# Designing a nanobody against acyl-coenzyme A thioesterase 13

Target, acyl-coenzyme A thioesterase 13: MGKQEDHRSKDGEVAVEGGPVMDWQLEPGVASKLYDVFTVAGLRVDAIEPGRALICSFTVPTRLTDGSKRMHGGALASLVDLVGSAVFFAGGSPTTGVSLEITISYLNAARANEEIEIDARVLGIGETTGCVTVEVRKKGTGEVIAHGRHTKYLAVSSKL

Starting nanobody, numbered sequentially rather than by an antibody scheme: QVQLQESGGGLVQAGGSLRLSCAASGYIFSIFITGWYRQAPGKEREFVAAIFSGGDAGYADSVKGRFTISRDNAKNTVYLQMNSLKPEDTAVYYCAALSISNFGFPYWGQGTQVTVSS

Here is the predicted structure of the unmutated complex.
């Protein structure tokens, strides 16, 4: 057996066609999509102001919490990244560009089963750059969980 | 990889209607937003409408009230119903999709021509 398959073969061996494990491991590219599904499944859009703001809500799933039932900081960062990028797409940008910097301040914890709001707003758009701010809040109380800033390079062709 | 195929373009008289389709295939379960953009000759590509995975939609001001974007999850297809068409709507219409797994780089279709005659 001289052919060790690429990452598909090593991580994605077929278990049974049609089973959840099989979708997990065996389809080309499925493993690379597990992060996306795992982290942001359940994200909903509440409001769109094209070119200006995107407001989403998310009920914190237990899969994204630590042993203290607190939402992982990395999951918050993924929401800042995704929703911040989507503001530009929803506003008609032909590209969402490439991220130059994502900065996040973690101010409070969100816990399993709490509903949070992800409020992304465009701070400015230059000739080759754009910046959004993203505030994550508990929906019931308005308590700020995290505040992020997301700067993107928006040129048609990026070499970053 | 995600592939998008548009269809439904054509020639129509002003005041008429067309329905564009964007069928998605490949590894598409992470598509977050699907949208329509258009490009008229000599002009920049401009946003027309977008629909999010939860069903909410946004529209450019120039098409509000005339165009409706919708989604059929069973077919992985997004539609653009274009009513009360004007000659100014003449353009190549492109479908685009943003997937969580492809941050910053939307997938694009090849485009379908819509021509509205007076």

Every structure and binding effect here is computed, not measured.

## 1. F52W

Our first template is the starting nanobody, whose CDR2 residue Phe52 lies against target Val45, Ile48, Leu54 and Ala90. Would F52W be preferred for engaging the target?

Prediction: Yes, it binds better and becomes the template. In a shifted pose, Trp52 meets target Val45, Ala47 and Ile48. The broader ring probably suits this nonpolar strand surface.

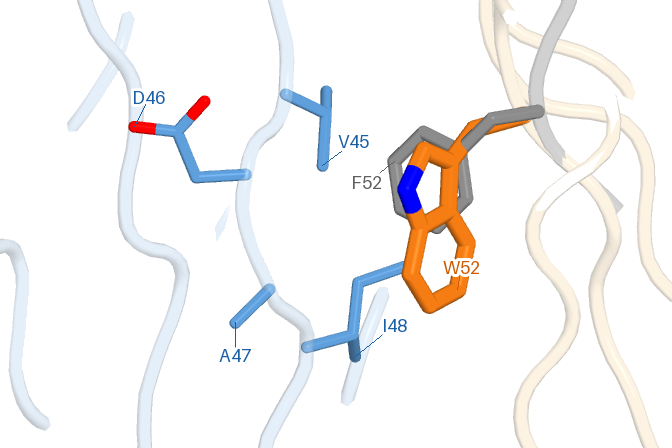
F52W near target Val45, Ala47 and Ile48, old binder overlaid on the new pose (old side chain gray, new orange, target blue). In every panel, a dashed line is a polar contact in that particular model; the text counts only contacts that most of the models share.

## 2. A57T+I100Y+G104R+P106A

Binder Ala57 has no steady contact. In CDR3, Ile100 touches target Val40 and Ala41, Gly104 hydrogen-bonds to target Thr96, and Pro106 touches target Phe89 and Thr96. If we make A57T+I100Y+G104R+P106A, do we lose affinity?

Prediction: Yes, affinity falls, so the template stays. Arg104 gains a salt bridge to target Asp81, but Tyr100 only grazes the surface and Ala106 loses target Thr96. Lost packing may outweigh the new charge pair.

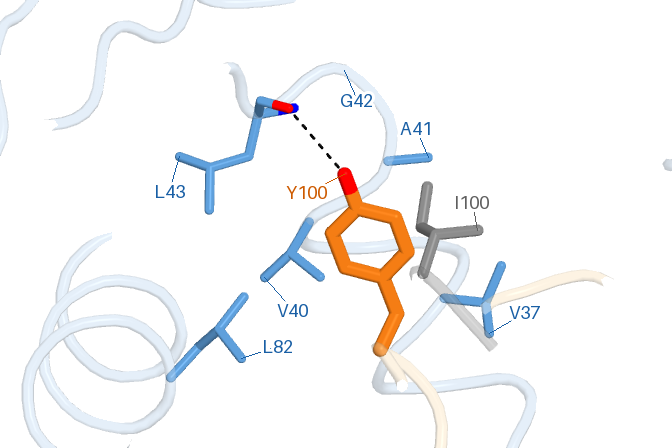
I100Y near target Val40, Ala41 and Leu82.

## 3. I33A

CDR1's Ile33 contacts target Val45, Ile48 and Phe89. We need a binder at least as good as the template. Does I33A clear that bar?

Prediction: No, it falls short, and no reliable pose emerges. A lone methyl group is probably too small to span these hydrophobic residues.

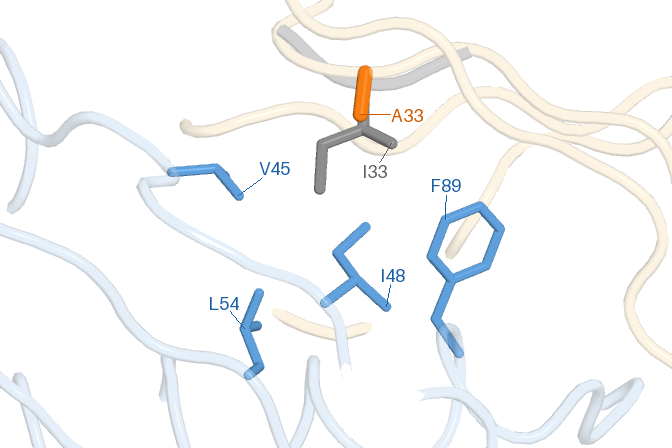
I33A overlaid on the template's pose, near target Val45, Ile48 and Phe89.

## 4. D56R+G104E

CDR2's Asp56 has no steady partner, while binder Gly104 bonds through its backbone to target Thr96. Would D56R+G104E be preferred over the template?

Prediction: Yes, it binds better and is carried forward. Arg56 lies against target Val45 and Asp46, hydrogen-bonding to the latter's backbone, and Glu104 stays bonded to target Thr96. A positive charge plausibly suits that acidic neighbor, though either mutation could supply the gain.

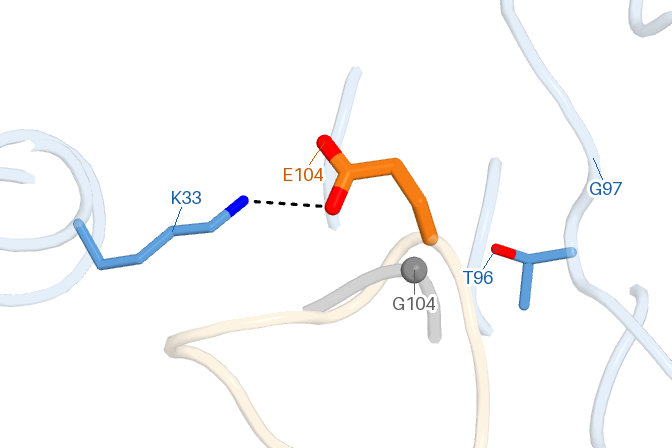
G104E near target Lys33, Thr96 and Gly97, old binder overlaid on the new pose.

## 5. Y27L+I33N+L98D+Y107K

Binder Tyr27 touches target Glu27, Ile33 touches target Leu54 and Phe89, and Leu98 touches target Ala86 and Phe89. Binder Tyr107 has no steady contact. Does Y27L+I33N+L98D+Y107K cost us affinity?

Prediction: Yes, affinity falls sharply, and the mutant cannot be placed reliably. Burying polar Asn33 and charged Asp98 against target Phe89 is a likely cause, though neither is tested alone.

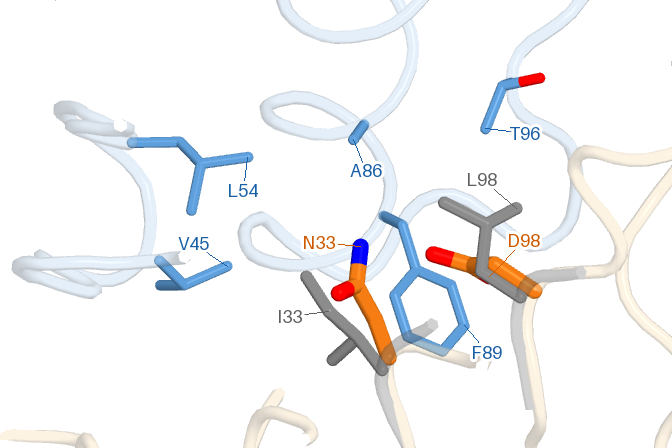
I33N+L98D overlaid on the template's pose, near target Leu54, Ala86 and Phe89.

## 6. I33V

Binder Ile33 bridges target Leu54 and Phe89. Is I33V at least as good as the template?

Prediction: No, it falls far short. Val33 keeps only target Phe89, the pose shifts, and binder Phe32 loses target Leu43 and Val45. Isoleucine's extra carbon appears to help seat this part of CDR1.

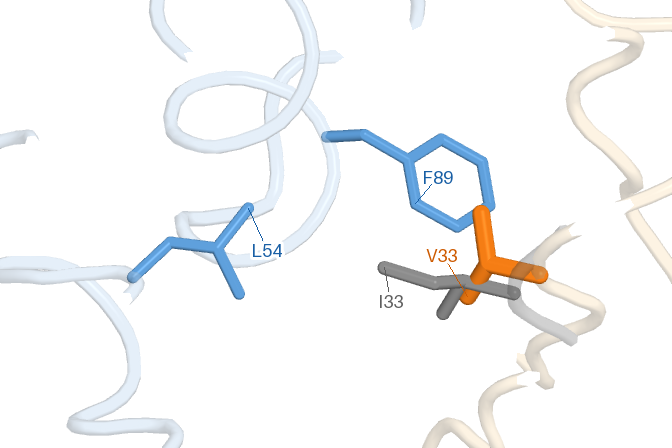
I33V beside target Leu54 and Phe89.

## 7. F29D

CDR1's Phe29 only brushes target Gly12 and Asp23. Would F29D engage the target better than the template does?

Prediction: Yes, it binds better and becomes the template. Asp29 has no steady partner, and framework contacts are both gained and lost. The contacts do not explain the improvement.

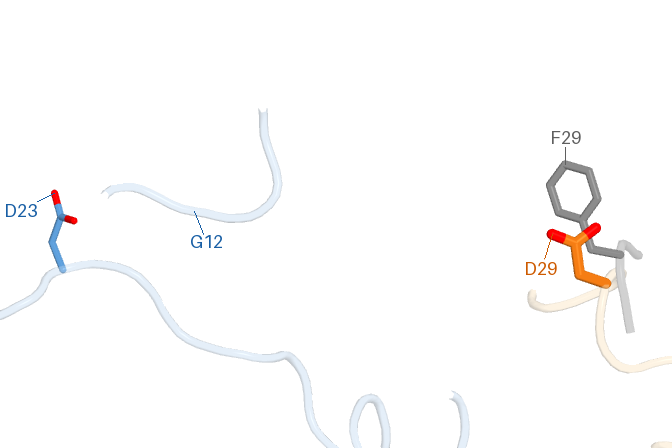
F29D with target Gly12 and Asp23.

## 8. I33V

With Asp29 now in the binder, Ile33 still touches target Leu54 and Phe89. If we make I33V here, do we lose affinity?

Prediction: Yes, affinity drops steeply. Again Val33 misses target Leu54, and binder Phe32 leaves target Leu43 and Val45. Binder Trp52 picks up target Leu54, but apparently cannot make up for isoleucine's reach.

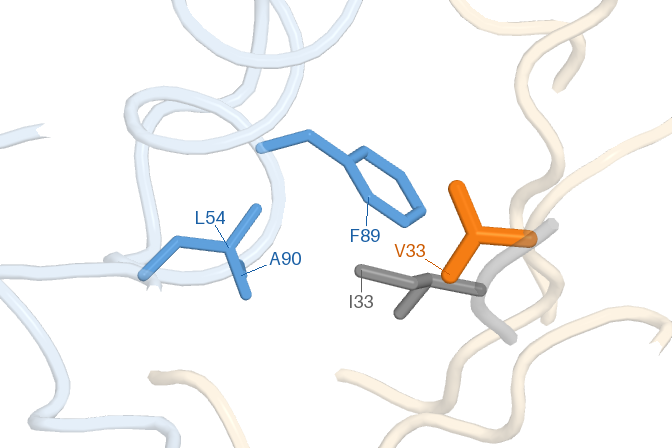
I33V beside target Leu54, Phe89 and Ala90.

## 9. A96V

Ala96, at the base of CDR3, rests against target Phe89. We need to match the template or beat it. Does A96V manage that?

Prediction: No, it misses by a wide margin. Val96 still touches target Phe89, but binder Phe32 loses target Ala86 and binder Phe47 loses target Gly91. The space may be too tight for a branched side chain.

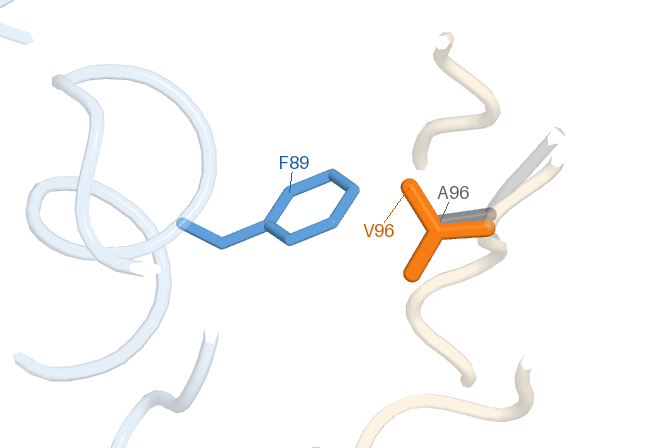
A96V beside target Phe89.

## 10. F32T+P106Y

Binder Phe32 covers target Leu43, Val45 and Ala86, and binder Pro106 touches target Phe89. Would F32T+P106Y be preferred over the template?

Prediction: No, the template binds far better. Tyr106 hydrogen-bonds to the backbone of target Phe89 and reaches Pro94 through Thr96, but Thr32 retains only target Val45, and framework Tyr37 loses its bond to target Ser93. Either the missing ring at 32 or the added bulk at 106 could be responsible.

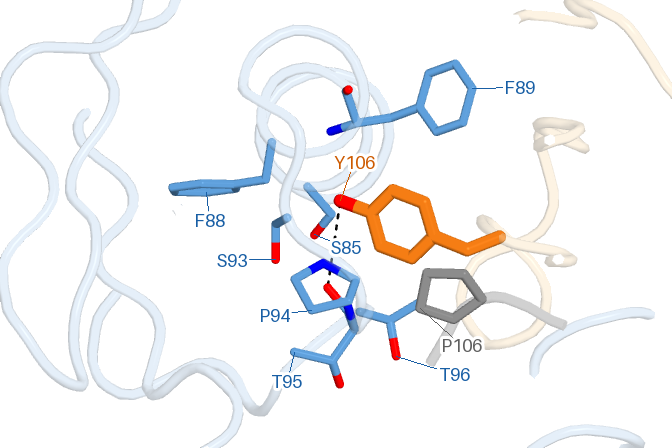
P106Y near target Phe89 and Ser93 through Thr96.

## 11. E104F

Binder Glu104 touches target Val98 and bonds through its backbone to target Thr96. If we make E104F, do we lose affinity?

Prediction: Yes, affinity falls greatly. Phe104 keeps the bond but moves onto target Asp81, Leu82 and Ser85, where the template places its own Phe103. Competition for that patch may drive the pose shift, which breaks binder Tyr37's bond to target Ser93.

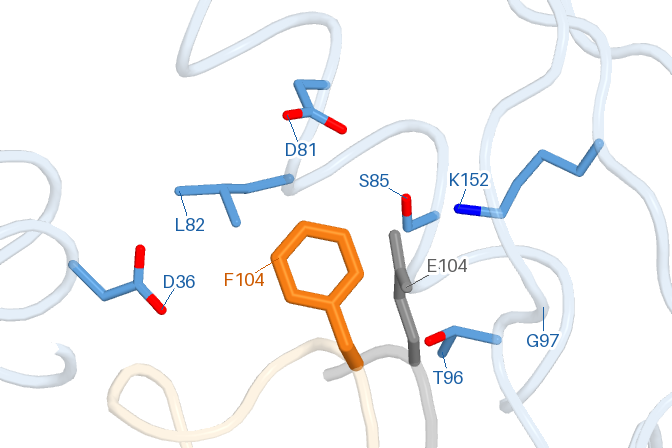
E104F near target Asp81, Leu82, Ser85 and Thr96.

## 12. F32W+L98S+S101R+E104Q

Binder Phe32 and Leu98 share target Ala86, with Leu98 also on target Phe89 and Thr96. Binder Ser101 grazes target Asp36, and Glu104 meets target Thr96 and Val98. Does F32W+L98S+S101R+E104Q clear the template's bar?

Prediction: No, it falls far short, without a dependable pose. Serine probably strips away hydrophobic packing and tryptophan may crowd its site, but the four effects cannot be separated.

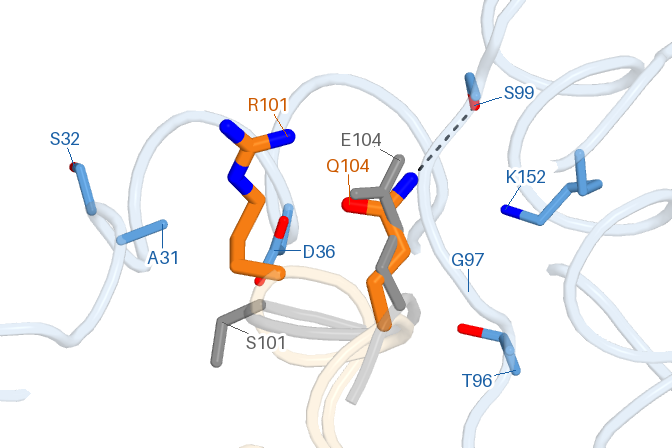
S101R+E104Q near target Asp36, Thr96 and Lys152.

## 13. G58D+A97L+S101D+F105Y

Binder Gly58 skims target Ile48 and Pro50, Ala97 skims target Phe89, and Ser101 skims target Asp36. Binder Phe105 rests on target Val98. Would G58D+A97L+S101D+F105Y be preferred for engaging the target?

Prediction: No, the template binds much better. Asp58 meets nonpolar target Ile48, Asp101 grazes target Lys33 and Asp36, and binder Leu97 and Tyr105 make only glancing contact. Poorly placed negative charges may contribute.

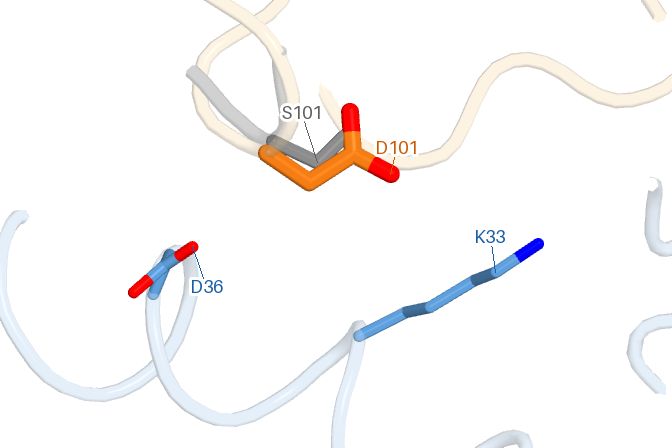
S101D near target Lys33 and Asp36.

## 14. I28T+G35A+F103L+P106I

Binder Ile28 has no steady contact, while Gly35 brushes target Phe89 and Pro106 rests on it. Binder Phe103 covers target Asp81, Leu82 and Ser85. If we make I28T+G35A+F103L+P106I, do we lose affinity?

Prediction: No, we gain it, and this mutant becomes the template. Ala35 and Ile106 both meet target Phe89, with Ile106 extending along target Pro94 through Thr96. Binder Leu103 keeps its predecessor's contacts, and Thr28 stays unengaged. A snugger fit around target Phe89 is a plausible reason, though no mutation is isolated.

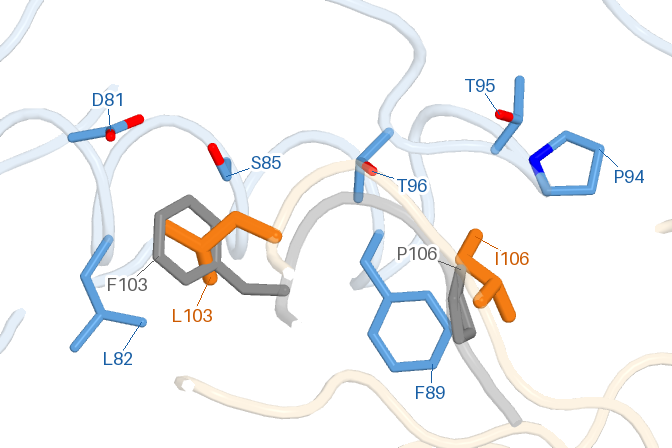
F103L+P106I near target Leu82, Phe89, Pro94 and Thr96.

## 15. R56Y

Binder Arg56 hydrogen-bonds to the backbones of target Val45 and Asp46. We need a binder no weaker than the template. Does R56Y qualify?

Prediction: No, it is far weaker. Tyr56 adds contact with target Ala47 but bonds only to target Asp46, and binder Phe32, Ile33 and Tyr37 lose contacts as the pose shifts. Arginine's charge and multiple hydrogen-bond donors probably suit this strand better.

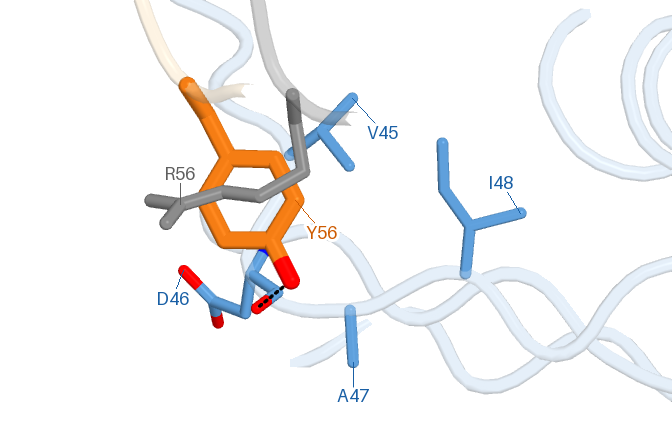
R56Y beside target Val45 through Ile48.

## 16. Y27W+A96L+L103K+E104D

Binder Tyr27 touches target Lys33 and hydrogen-bonds to target Asp36. In CDR3, Ala96 meets target Phe89, Leu103 covers target Asp81, Leu82 and Ser85, and Glu104 touches target Val98. Would Y27W+A96L+L103K+E104D be preferred over the template?

Prediction: No, the template binds far better, and the mutant finds no trustworthy pose. As with valine, leucine at 96 may crowd target Phe89, while binder Lys103 may bury a charge. The other mutations could also contribute.

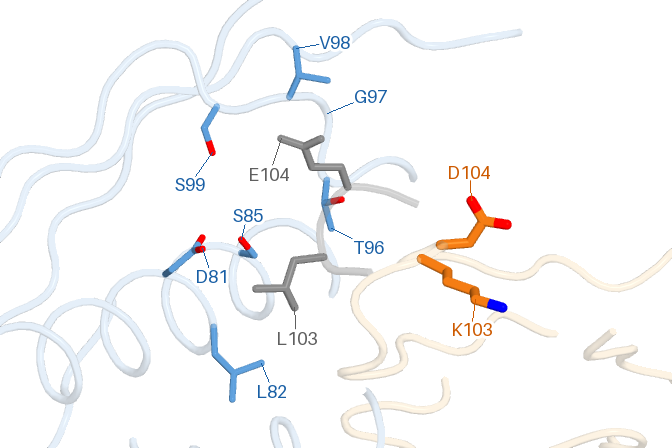
L103K+E104D overlaid on the template's pose, near target Asp81, Leu82 and Val98.

## What does this target want?

The best design is mutant 14, carrying I28T+F29D+G35A+F52W+D56R+F103L+G104E+P106I. It is predicted to bind far better than the start, with a confidently modelled interface.

Its sequence: QVQLQESGGGLVQAGGSLRLSCAASGYTDSIFITAWYRQAPGKEREFVAAIWSGGRAGYADSVKGRFTISRDNAKNTVYLQMNSLKPEDTAVYYCAALSISNLEFIYWGQGTQVTVSS

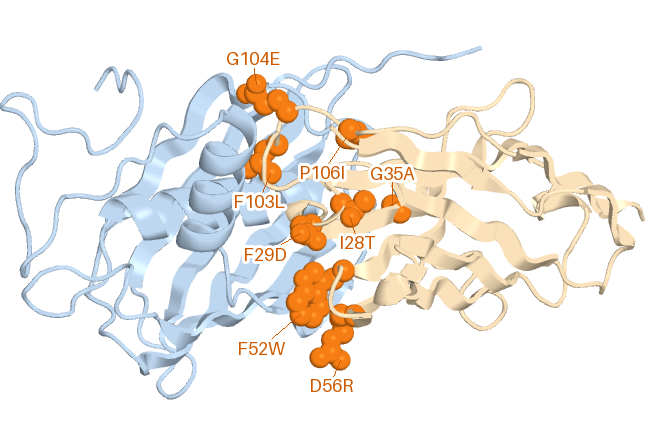
The final complex, target pale blue and binder pale orange, with side chains changed from the start as orange spheres.

The predictions favor a close hydrophobic fit around target Phe89, built from binder Ile33, Ala35, Ala96, Leu98 and Ile106. Size matters in both directions: position 33 needs isoleucine's reach, while 96 does best small. Nonpolar binder Phe32 and Leu103 cover the neighboring helix around target Leu82.

Along the target's Val45 strand, they favor tryptophan at binder position 52 and arginine at 56. Elsewhere, framework Tyr37 hydrogen-bonds to the backbone of target Phe89 and Ser93, and the CDR3 backbone bonds to target Thr96.

They argue against shortening binder Ile33, enlarging Ala96, placing tyrosine at 56 or phenylalanine at 104 and, less certainly, putting polar groups in the hydrophobic core. A new contact is of little predicted value if it unseats those already there.